Client: Which surface of the target does this binder cover? The target is the TnsA endonuclease N-terminal domain-containing protein from Methylophaga, and the binder is an 80-residue minibinder.
Target sequence: MSEPARSIHKKGRKNVIGSFMSAKMQVLVEWESQIERDFMYYLEFDDDVRGYTSQPIRYRYTREDKYKYHFPDFEIFRYSTPKRKFVEIKPLHVTKKTEFIEKTAAIKAQMHTDGFDYSVVTDSQ
Starting binder sequence: SMLKKIVKAMIKNLSRVLKDKKERKQYAKPFLEAIKILEKFNPKDAKEAKKLLKKAFKKKKVSDKDIKKIEKKLEKIVKN

Consultant: Mostly one face of a target helix running from Arg37 to Phe45. The target's Tyr41, Tyr42 and Phe45 give it an aromatic, largely greasy middle, the target's Asp38 and Asp47 add negative charge, and the target's Ala23 lies in a nearby loop. The binder lays its first two helices here. From helix 1, its Met2, Ile6, Ala9 and Met10 pack on the patch; from helix 2, its Tyr27, Pro30, Phe31, Ala34 and Ile37 do. Everything said here about structure and binding is computed, not measured.

Client: Take lysine in place of Arg16, on the binder's helix 1. What does the arginine do beforehand?

Consultant: It only grazes the target's Asp47. This variant ranks better, so Lys16 enters the working design. The new side chain holds no lasting contact with the target, and the positive charge is unchanged, so the contacts don't explain the gain.

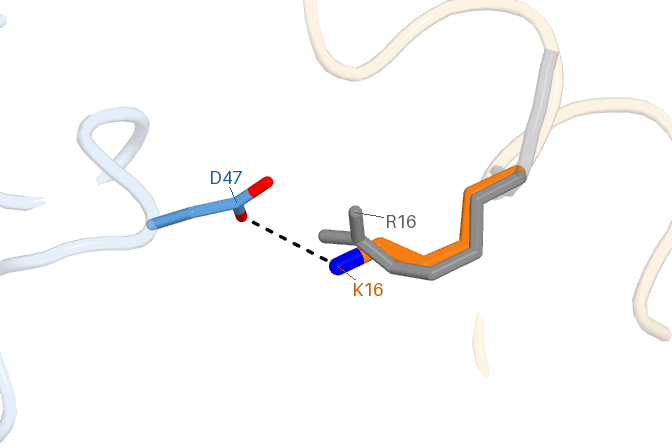
Lysine in place of Arg16, with the old side chain gray, the new one orange and the target's Asp47 blue. These views use one predicted model apiece and draw its polar contacts as dashes; the description keeps to bonds found in a majority of the models.

Client: Now two mutations on helix 1: methionine in place of Lys5, and valine in place of Asn13. Lys5 lies against the target's Tyr42, while Asn13 hydrogen-bonds to the backbone of the target's Phe45.

Consultant: Together they are computed to be favorable, and both are carried forward. Met5 still packs on the target's Tyr42, and Val13 packs on the target's Phe45 and Asp47, giving up the hydrogen bond. Nonpolar side chains probably suit this aromatic surface better than a charge or an amide, though the pair can't be split.

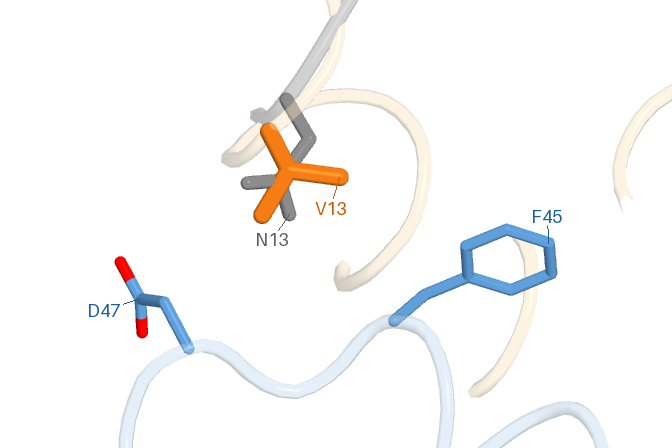
Valine in place of Asn13, beside the target's Phe45 and Asp47.

Client: What about leucine in place of Ile35, on helix 2?

Consultant: Ile35 has no lasting contact with the target. The mutation leaves the ranking about where it was, and the working design keeps isoleucine. Leu35 doesn't reach the target either, which fits a swap between two greasy residues away from the interface.

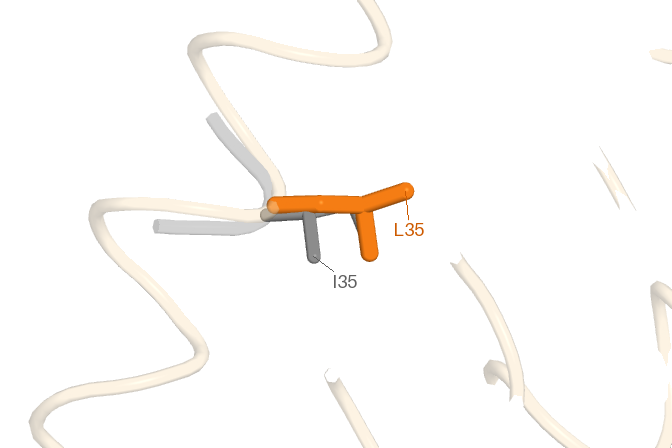
Leucine in place of Ile35, with no target residue close enough to be drawn.

Client: And glutamine in place of Ser1, in the loop at the binder's start? The serine brushes the target's Asp123 and Gln125.

Consultant: Predicted affinity is essentially unchanged, so Ser1 stays. Gln1 makes equally slight contact, now with the target's Ser124 and Gln125. One polar residue replaces another at the edge, which may be why little changes.

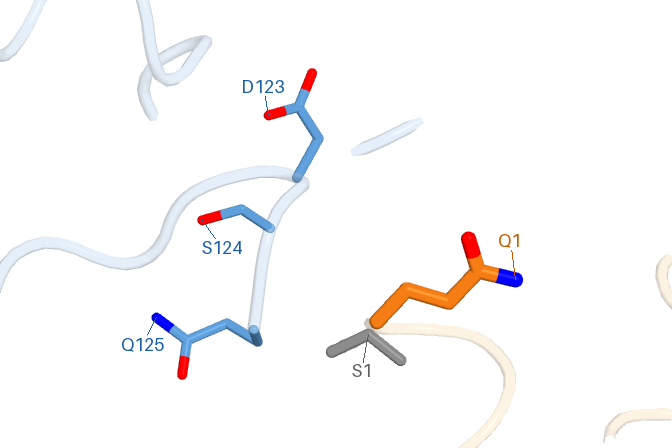
Glutamine in place of Ser1, near the target's Asp123, Ser124 and Gln125.

Client: Helix 2 carries Glu33, which packs on the target's Tyr41 and hydrogen-bonds to it. Suppose methionine takes its place?

Consultant: This variant ranks level with the working design, which keeps the glutamate. Met33 still packs on the target's Tyr41 but makes no hydrogen bond. Greasy contact with the ring may make up for the lost polar one.

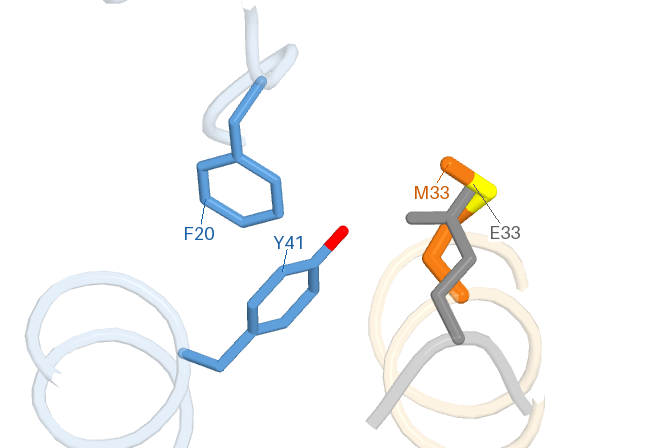
Methionine in place of Glu33, near the target's Phe20 and Tyr41.

Client: Consider three mutations at once: alanine in place of Ser1, isoleucine in place of Leu3, and tyrosine in place of Phe31. Ser1 and Leu3 touch the target only lightly, Leu3 at Asp38, while Phe31 packs on the target's Phe45.

Consultant: The trio is predicted neither to stabilize nor to destabilize the complex noticeably, and none of it is kept. Ala1 packs on the target's Gln125, Ile3 loses its slight contact, and Tyr31 still packs on the target's Phe45. Tyrosine keeps an aromatic ring there, which may be why it is tolerated.

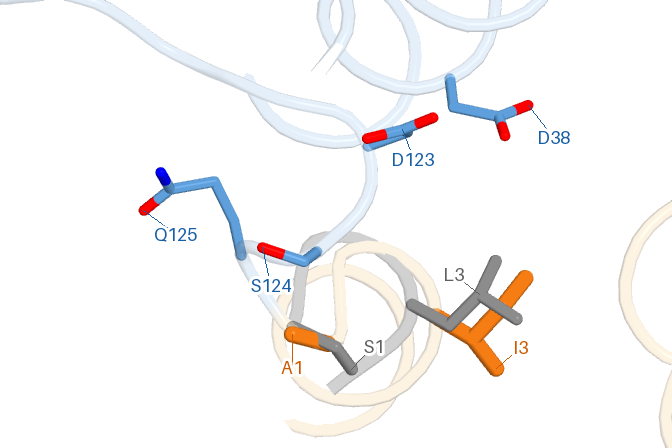
Alanine in place of Ser1 and isoleucine in place of Leu3, near the target's Asp38, Asp123, Ser124 and Gln125.

Client: Met10 sits on helix 1 against the target's Phe45. How does tyrosine do in its place?

Consultant: It ranks far worse, and Met10 remains. The model no longer settles on a reliable placement for the binder, so there are no new contacts to read. A bulkier, more polar side chain may not fit where methionine did.

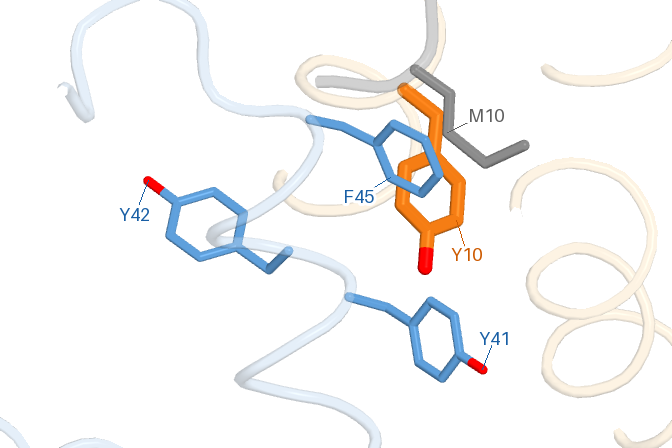
Tyrosine in place of Met10, laid onto the earlier design's pose near the target's Tyr41, Tyr42 and Phe45.

Client: Next, methionine in place of Ala9 and histidine in place of Lys12, both on helix 1. Ala9 packs on the target's Tyr42 and Phe45; Lys12 just reaches the target's Asp47.

Consultant: The pair is computed to be strongly unfavorable, so both original residues stay. Yet the contacts look richer: Met9 adds the target's Asp46, and His12 packs on and hydrogen-bonds to the target's Asp47. They don't account for the loss, and neither mutation can be blamed alone.

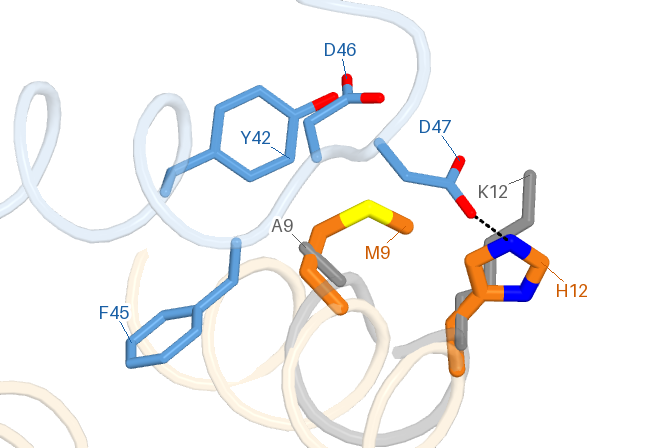
Methionine in place of Ala9 and histidine in place of Lys12, near the target's Tyr42, Phe45, Asp46 and Asp47.

Client: Try serine in place of Ala9, together with tyrosine in place of Phe31. The alanine touches the target's Tyr42 and Phe45, and the phenylalanine packs on that same Phe45.

Consultant: Predicted affinity is lower, and the working design is unchanged. Ser9 keeps the target's Phe45 but loses Tyr42, while Tyr31 still packs on Phe45. A polar serine may suit this greasy spot less well, though the two mutations aren't separated here.

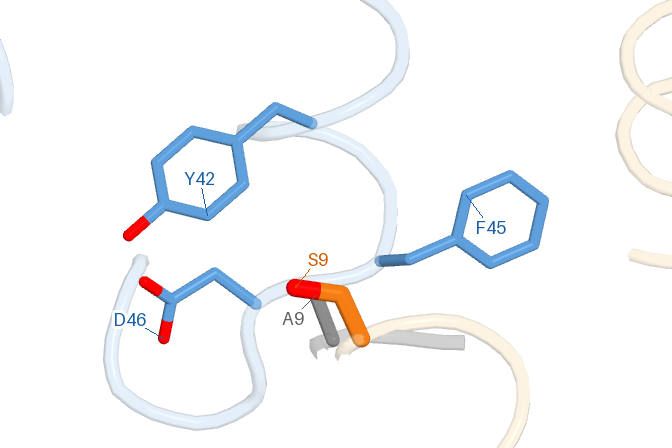
Serine in place of Ala9, near the target's Tyr42, Phe45 and Asp46.

Client: What if tyrosine in place of Phe31 comes with lysine in place of Pro43? That proline is on helix 3 and has no lasting contact with the target.

Consultant: Here the variant ranks better, and both mutations join the working design. Tyr31 packs on the target's Phe45, as the phenylalanine did, and Lys43 stays clear of the target. The contacts don't explain the gain, nor show which mutation brings it.

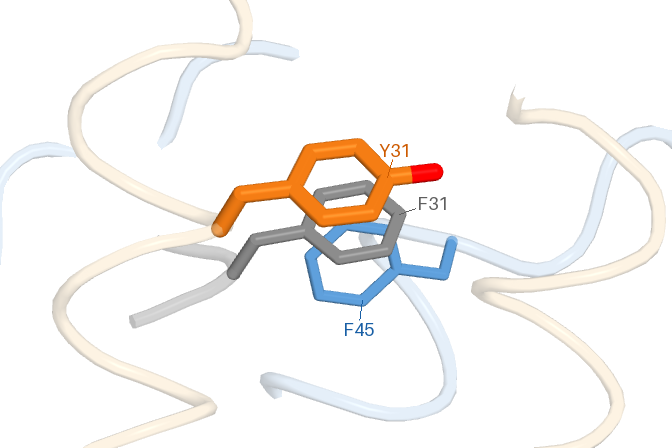
Tyrosine in place of Phe31, against the target's Phe45.

Client: Three more together: isoleucine in place of Val13, histidine in place of Tyr27, and glutamate in place of Ala34. Val13 packs on the target's Asp47. Tyr27 and Ala34 pack on the target's Phe45, and Tyr27 also hydrogen-bonds to the backbone of the target's Glu44.

Consultant: This combination is predicted to destabilize the complex badly, and none of it is kept. No trustworthy placement emerges, so new contacts can't be described. A charged glutamate facing the target's Phe45 is one plausible cause, but the three aren't tested apart.

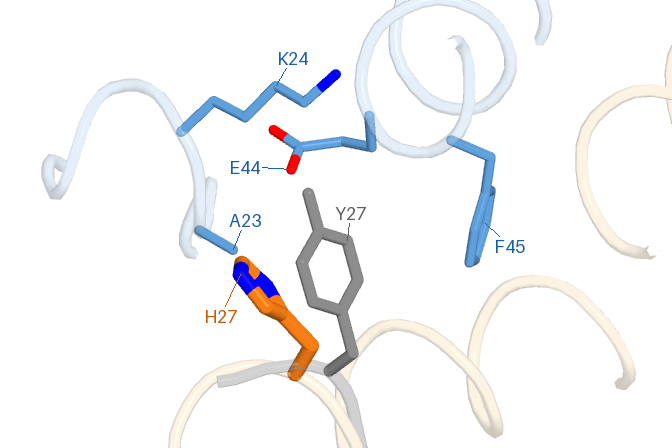
Histidine in place of Tyr27, laid onto the earlier design's pose near the target's Ala23, Lys24, Glu44 and Phe45.

Client: How about arginine in place of Met5, with methionine in place of Glu33? Met5 packs on the target's Tyr42; Glu33 packs on and hydrogen-bonds to the target's Tyr41.

Consultant: It falls far behind the working design, which keeps Met5 and Glu33. Arg5 merely skims the target's Tyr42 and Gln125, while Met33 still packs on Tyr41. Since methionine at 33 made little difference alone in an earlier background, the charged arginine on a greasy surface is the likelier problem.

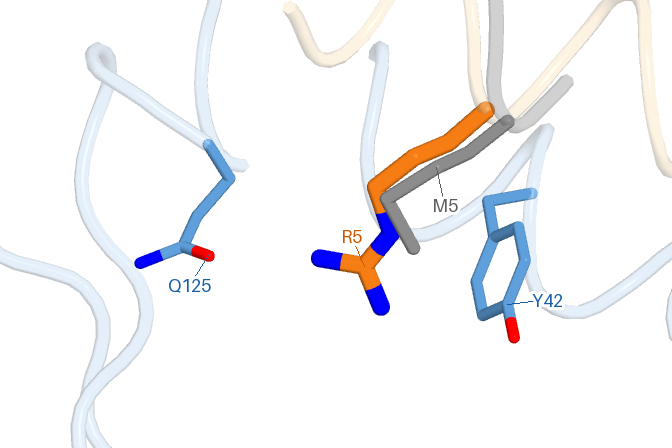
Arginine in place of Met5, near the target's Tyr42 and Gln125.

Client: And phenylalanine in place of Met5, with serine in place of Ala9? Both old residues pack on the target's Tyr42, and Ala9 also on its Phe45.

Consultant: Again the ranking drops sharply, and neither mutation is adopted. Phe5 still packs on the target's Tyr42, but Ser9 touches only Phe45. The polar serine may contribute, as it also sat in an earlier losing pair, but phenylalanine can't be cleared.

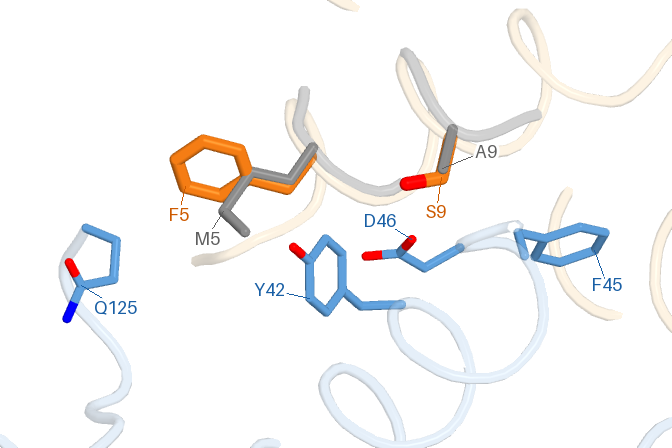
Phenylalanine in place of Met5 and serine in place of Ala9, near the target's Tyr42, Phe45, Asp46 and Gln125.

Client: Consider lysine in place of Leu3, valine in place of Ile6, and proline in place of Ile37. Leu3 grazes the target's Asp38; Ile6 packs on the target's Asp38, Tyr41 and Tyr42; Ile37 packs on its Arg37 and Tyr41.

Consultant: As a set they are predicted to stabilize the complex, and all three are carried forward. Lys3 forms a salt bridge with the target's Asp38, though it also sits near the like-charged Arg37. Val6 keeps both tyrosines, and Pro37 keeps its predecessor's contacts. The new charge pairing may help, but the credit can't be divided.

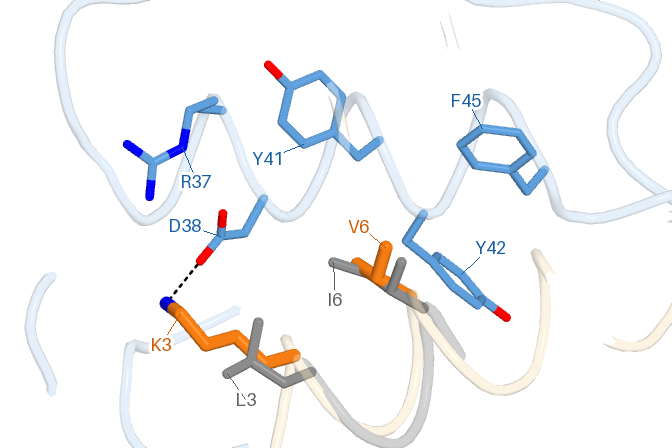
Lysine in place of Leu3 and valine in place of Ile6, near the target's Arg37, Asp38, Tyr41, Tyr42 and Phe45.

Client: Val13 packs on the target's Asp47. Does leucine in its place change anything?

Consultant: Not appreciably: the variant ranks about even, and valine stays. Leu13 also packs on the target's Phe45, and the salt bridge to the target's Asp47 passes from the binder's Lys12 to its Lys16. Both residues are nonpolar, which may be what matters most at this position.

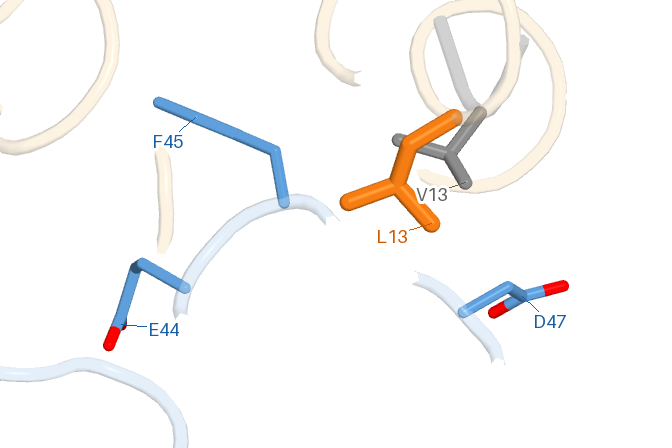
Leucine in place of Val13, near the target's Glu44, Phe45 and Asp47.

Client: Then serine in place of Met2 and phenylalanine in place of Tyr27. Met2 packs on the target's Asp38, Phe39 and Gln125. Tyr27 packs on the target's Ala23 and Phe45 and hydrogen-bonds to the backbone of its Glu44.

Consultant: Predicted affinity is much lower, so both old residues remain. Ser2 hydrogen-bonds to the target's Asp38 but loses Phe39 and Gln125. Phe27 packs more widely, adding the target's Lys24, but has no hydroxyl to keep the hydrogen bond. Either loss could matter; the pair doesn't say which.

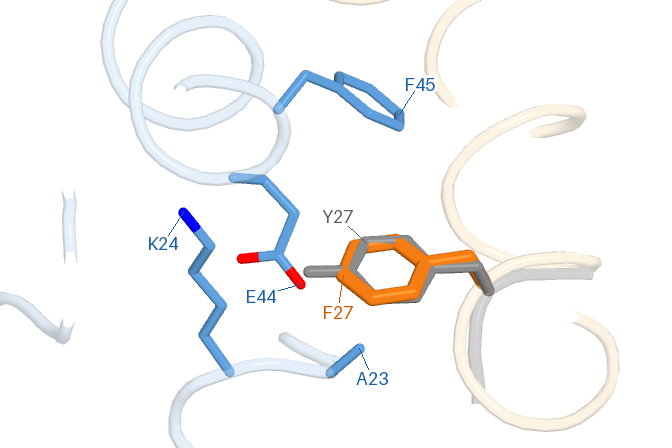
Phenylalanine in place of Tyr27, near the target's Ala23, Lys24, Glu44 and Phe45.

Client: On helix 2, Pro30 packs on the target's Phe20. What does leucine do there?

Consultant: Tested alone, it ranks better and enters the working design. Leu30 packs on the target's Phe20, Tyr41, Glu44 and Phe45. That broader greasy contact probably outweighs the loss of the salt bridge between the binder's Lys12 and the target's Asp47.

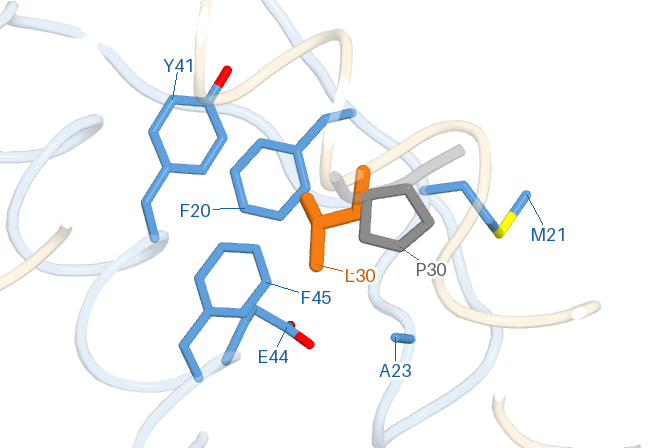
Leucine in place of Pro30, near the target's Phe20, Met21, Ala23, Tyr41, Glu44 and Phe45.

Client: Now threonine in place of Ile11, phenylalanine in place of Val13, and glutamine in place of Glu71 on helix 4. Only Val13 has lasting contact with the target, at Phe45 and Asp47.

Consultant: The set is computed to be neither favorable nor unfavorable to any clear degree, and the working design stays as it is. Phe13 packs on the same two target residues, and the other two positions still don't touch the target. That continuity fits the flat result.

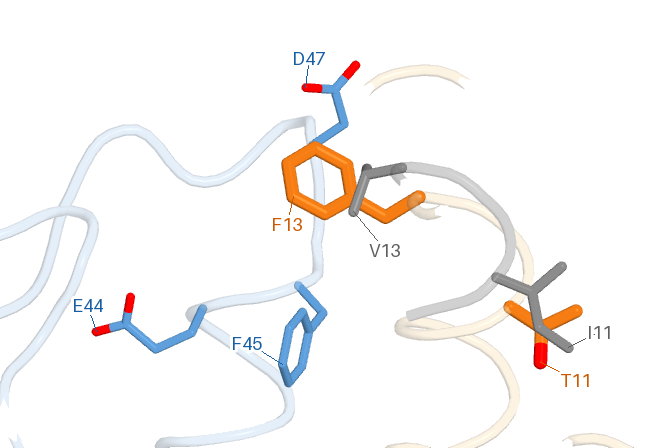
Phenylalanine in place of Val13 and threonine in place of Ile11, near the target's Glu44, Phe45 and Asp47.

Client: And phenylalanine in place of Val13 by itself?

Consultant: On its own it also ranks about the same, and valine is retained. Phe13 again packs on the target's Phe45 and Asp47. The binder's Tyr27 loses its hydrogen bond to the backbone of the target's Glu44, while its Gln26 gains one to the backbone of the target's Ala23, a trade that may roughly balance.

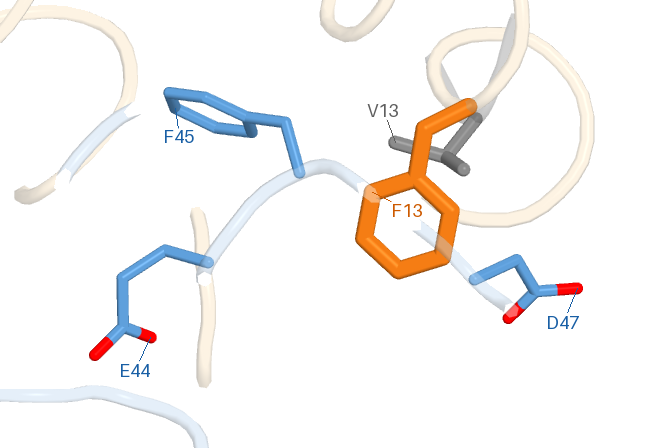
Phenylalanine in place of Val13, near the target's Glu44, Phe45 and Asp47.

Client: So which design comes out best overall?

Consultant: The one that takes in leucine at position 30. It also carries Lys3, Met5, Val6, Val13, Lys16, Tyr31, Pro37 and Lys43, and it ranks far better than the start.
Final binder sequence: SMKKMVVKAMIKVLSKVLKDKKERKQYAKLYLEAIKPLEKFNKKDAKEAKKLLKKAFKKKKVSDKDIKKIEKKLEKIVKN

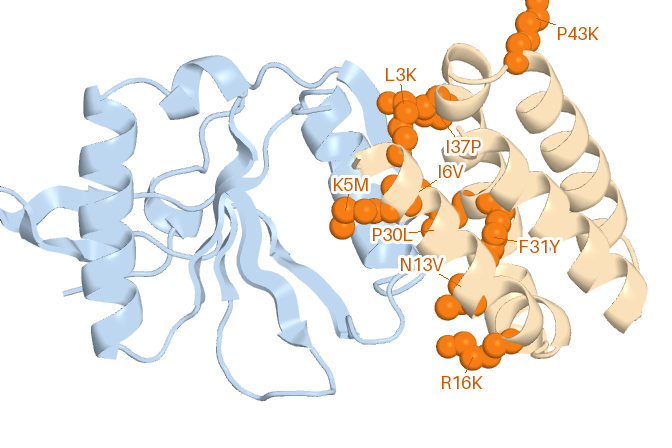
The whole final complex, with the target pale blue, the binder pale orange and the side chains that differ from the start as orange spheres.

Client: What does this target want from a binder, then?

Consultant: The predictions favor a nonpolar surface over the target's Tyr41, Tyr42 and Phe45. Leucine at binder position 30 is the clearest case, because it was tested alone. Position 13 accepts valine, leucine or phenylalanine about equally. Position 5 favors methionine; arginine looks poor, and phenylalanine is unresolved. Met10 is best left alone, at least against tyrosine.

At position 9, small, nonpolar alanine is the safe choice: methionine and serine both appear only in losing variants, though always with a partner. Keeping Met2, Tyr27 and Ala34 is prudent for the same reason, with the same doubt. Position 31 takes either aromatic, phenylalanine or tyrosine.

Charge seems to belong at the rim. Lysine at position 3 can pair with the target's Asp38, but its benefit isn't isolated from valine at 6 and proline at 37. Lysines at 12 and 16 can reach the target's Asp47, yet losing the Lys12 salt bridge doesn't prevent a gain. What to avoid is a charged side chain facing the aromatic middle, and judging a mutation by its new contacts alone: some variants gain contacts and still rank far worse.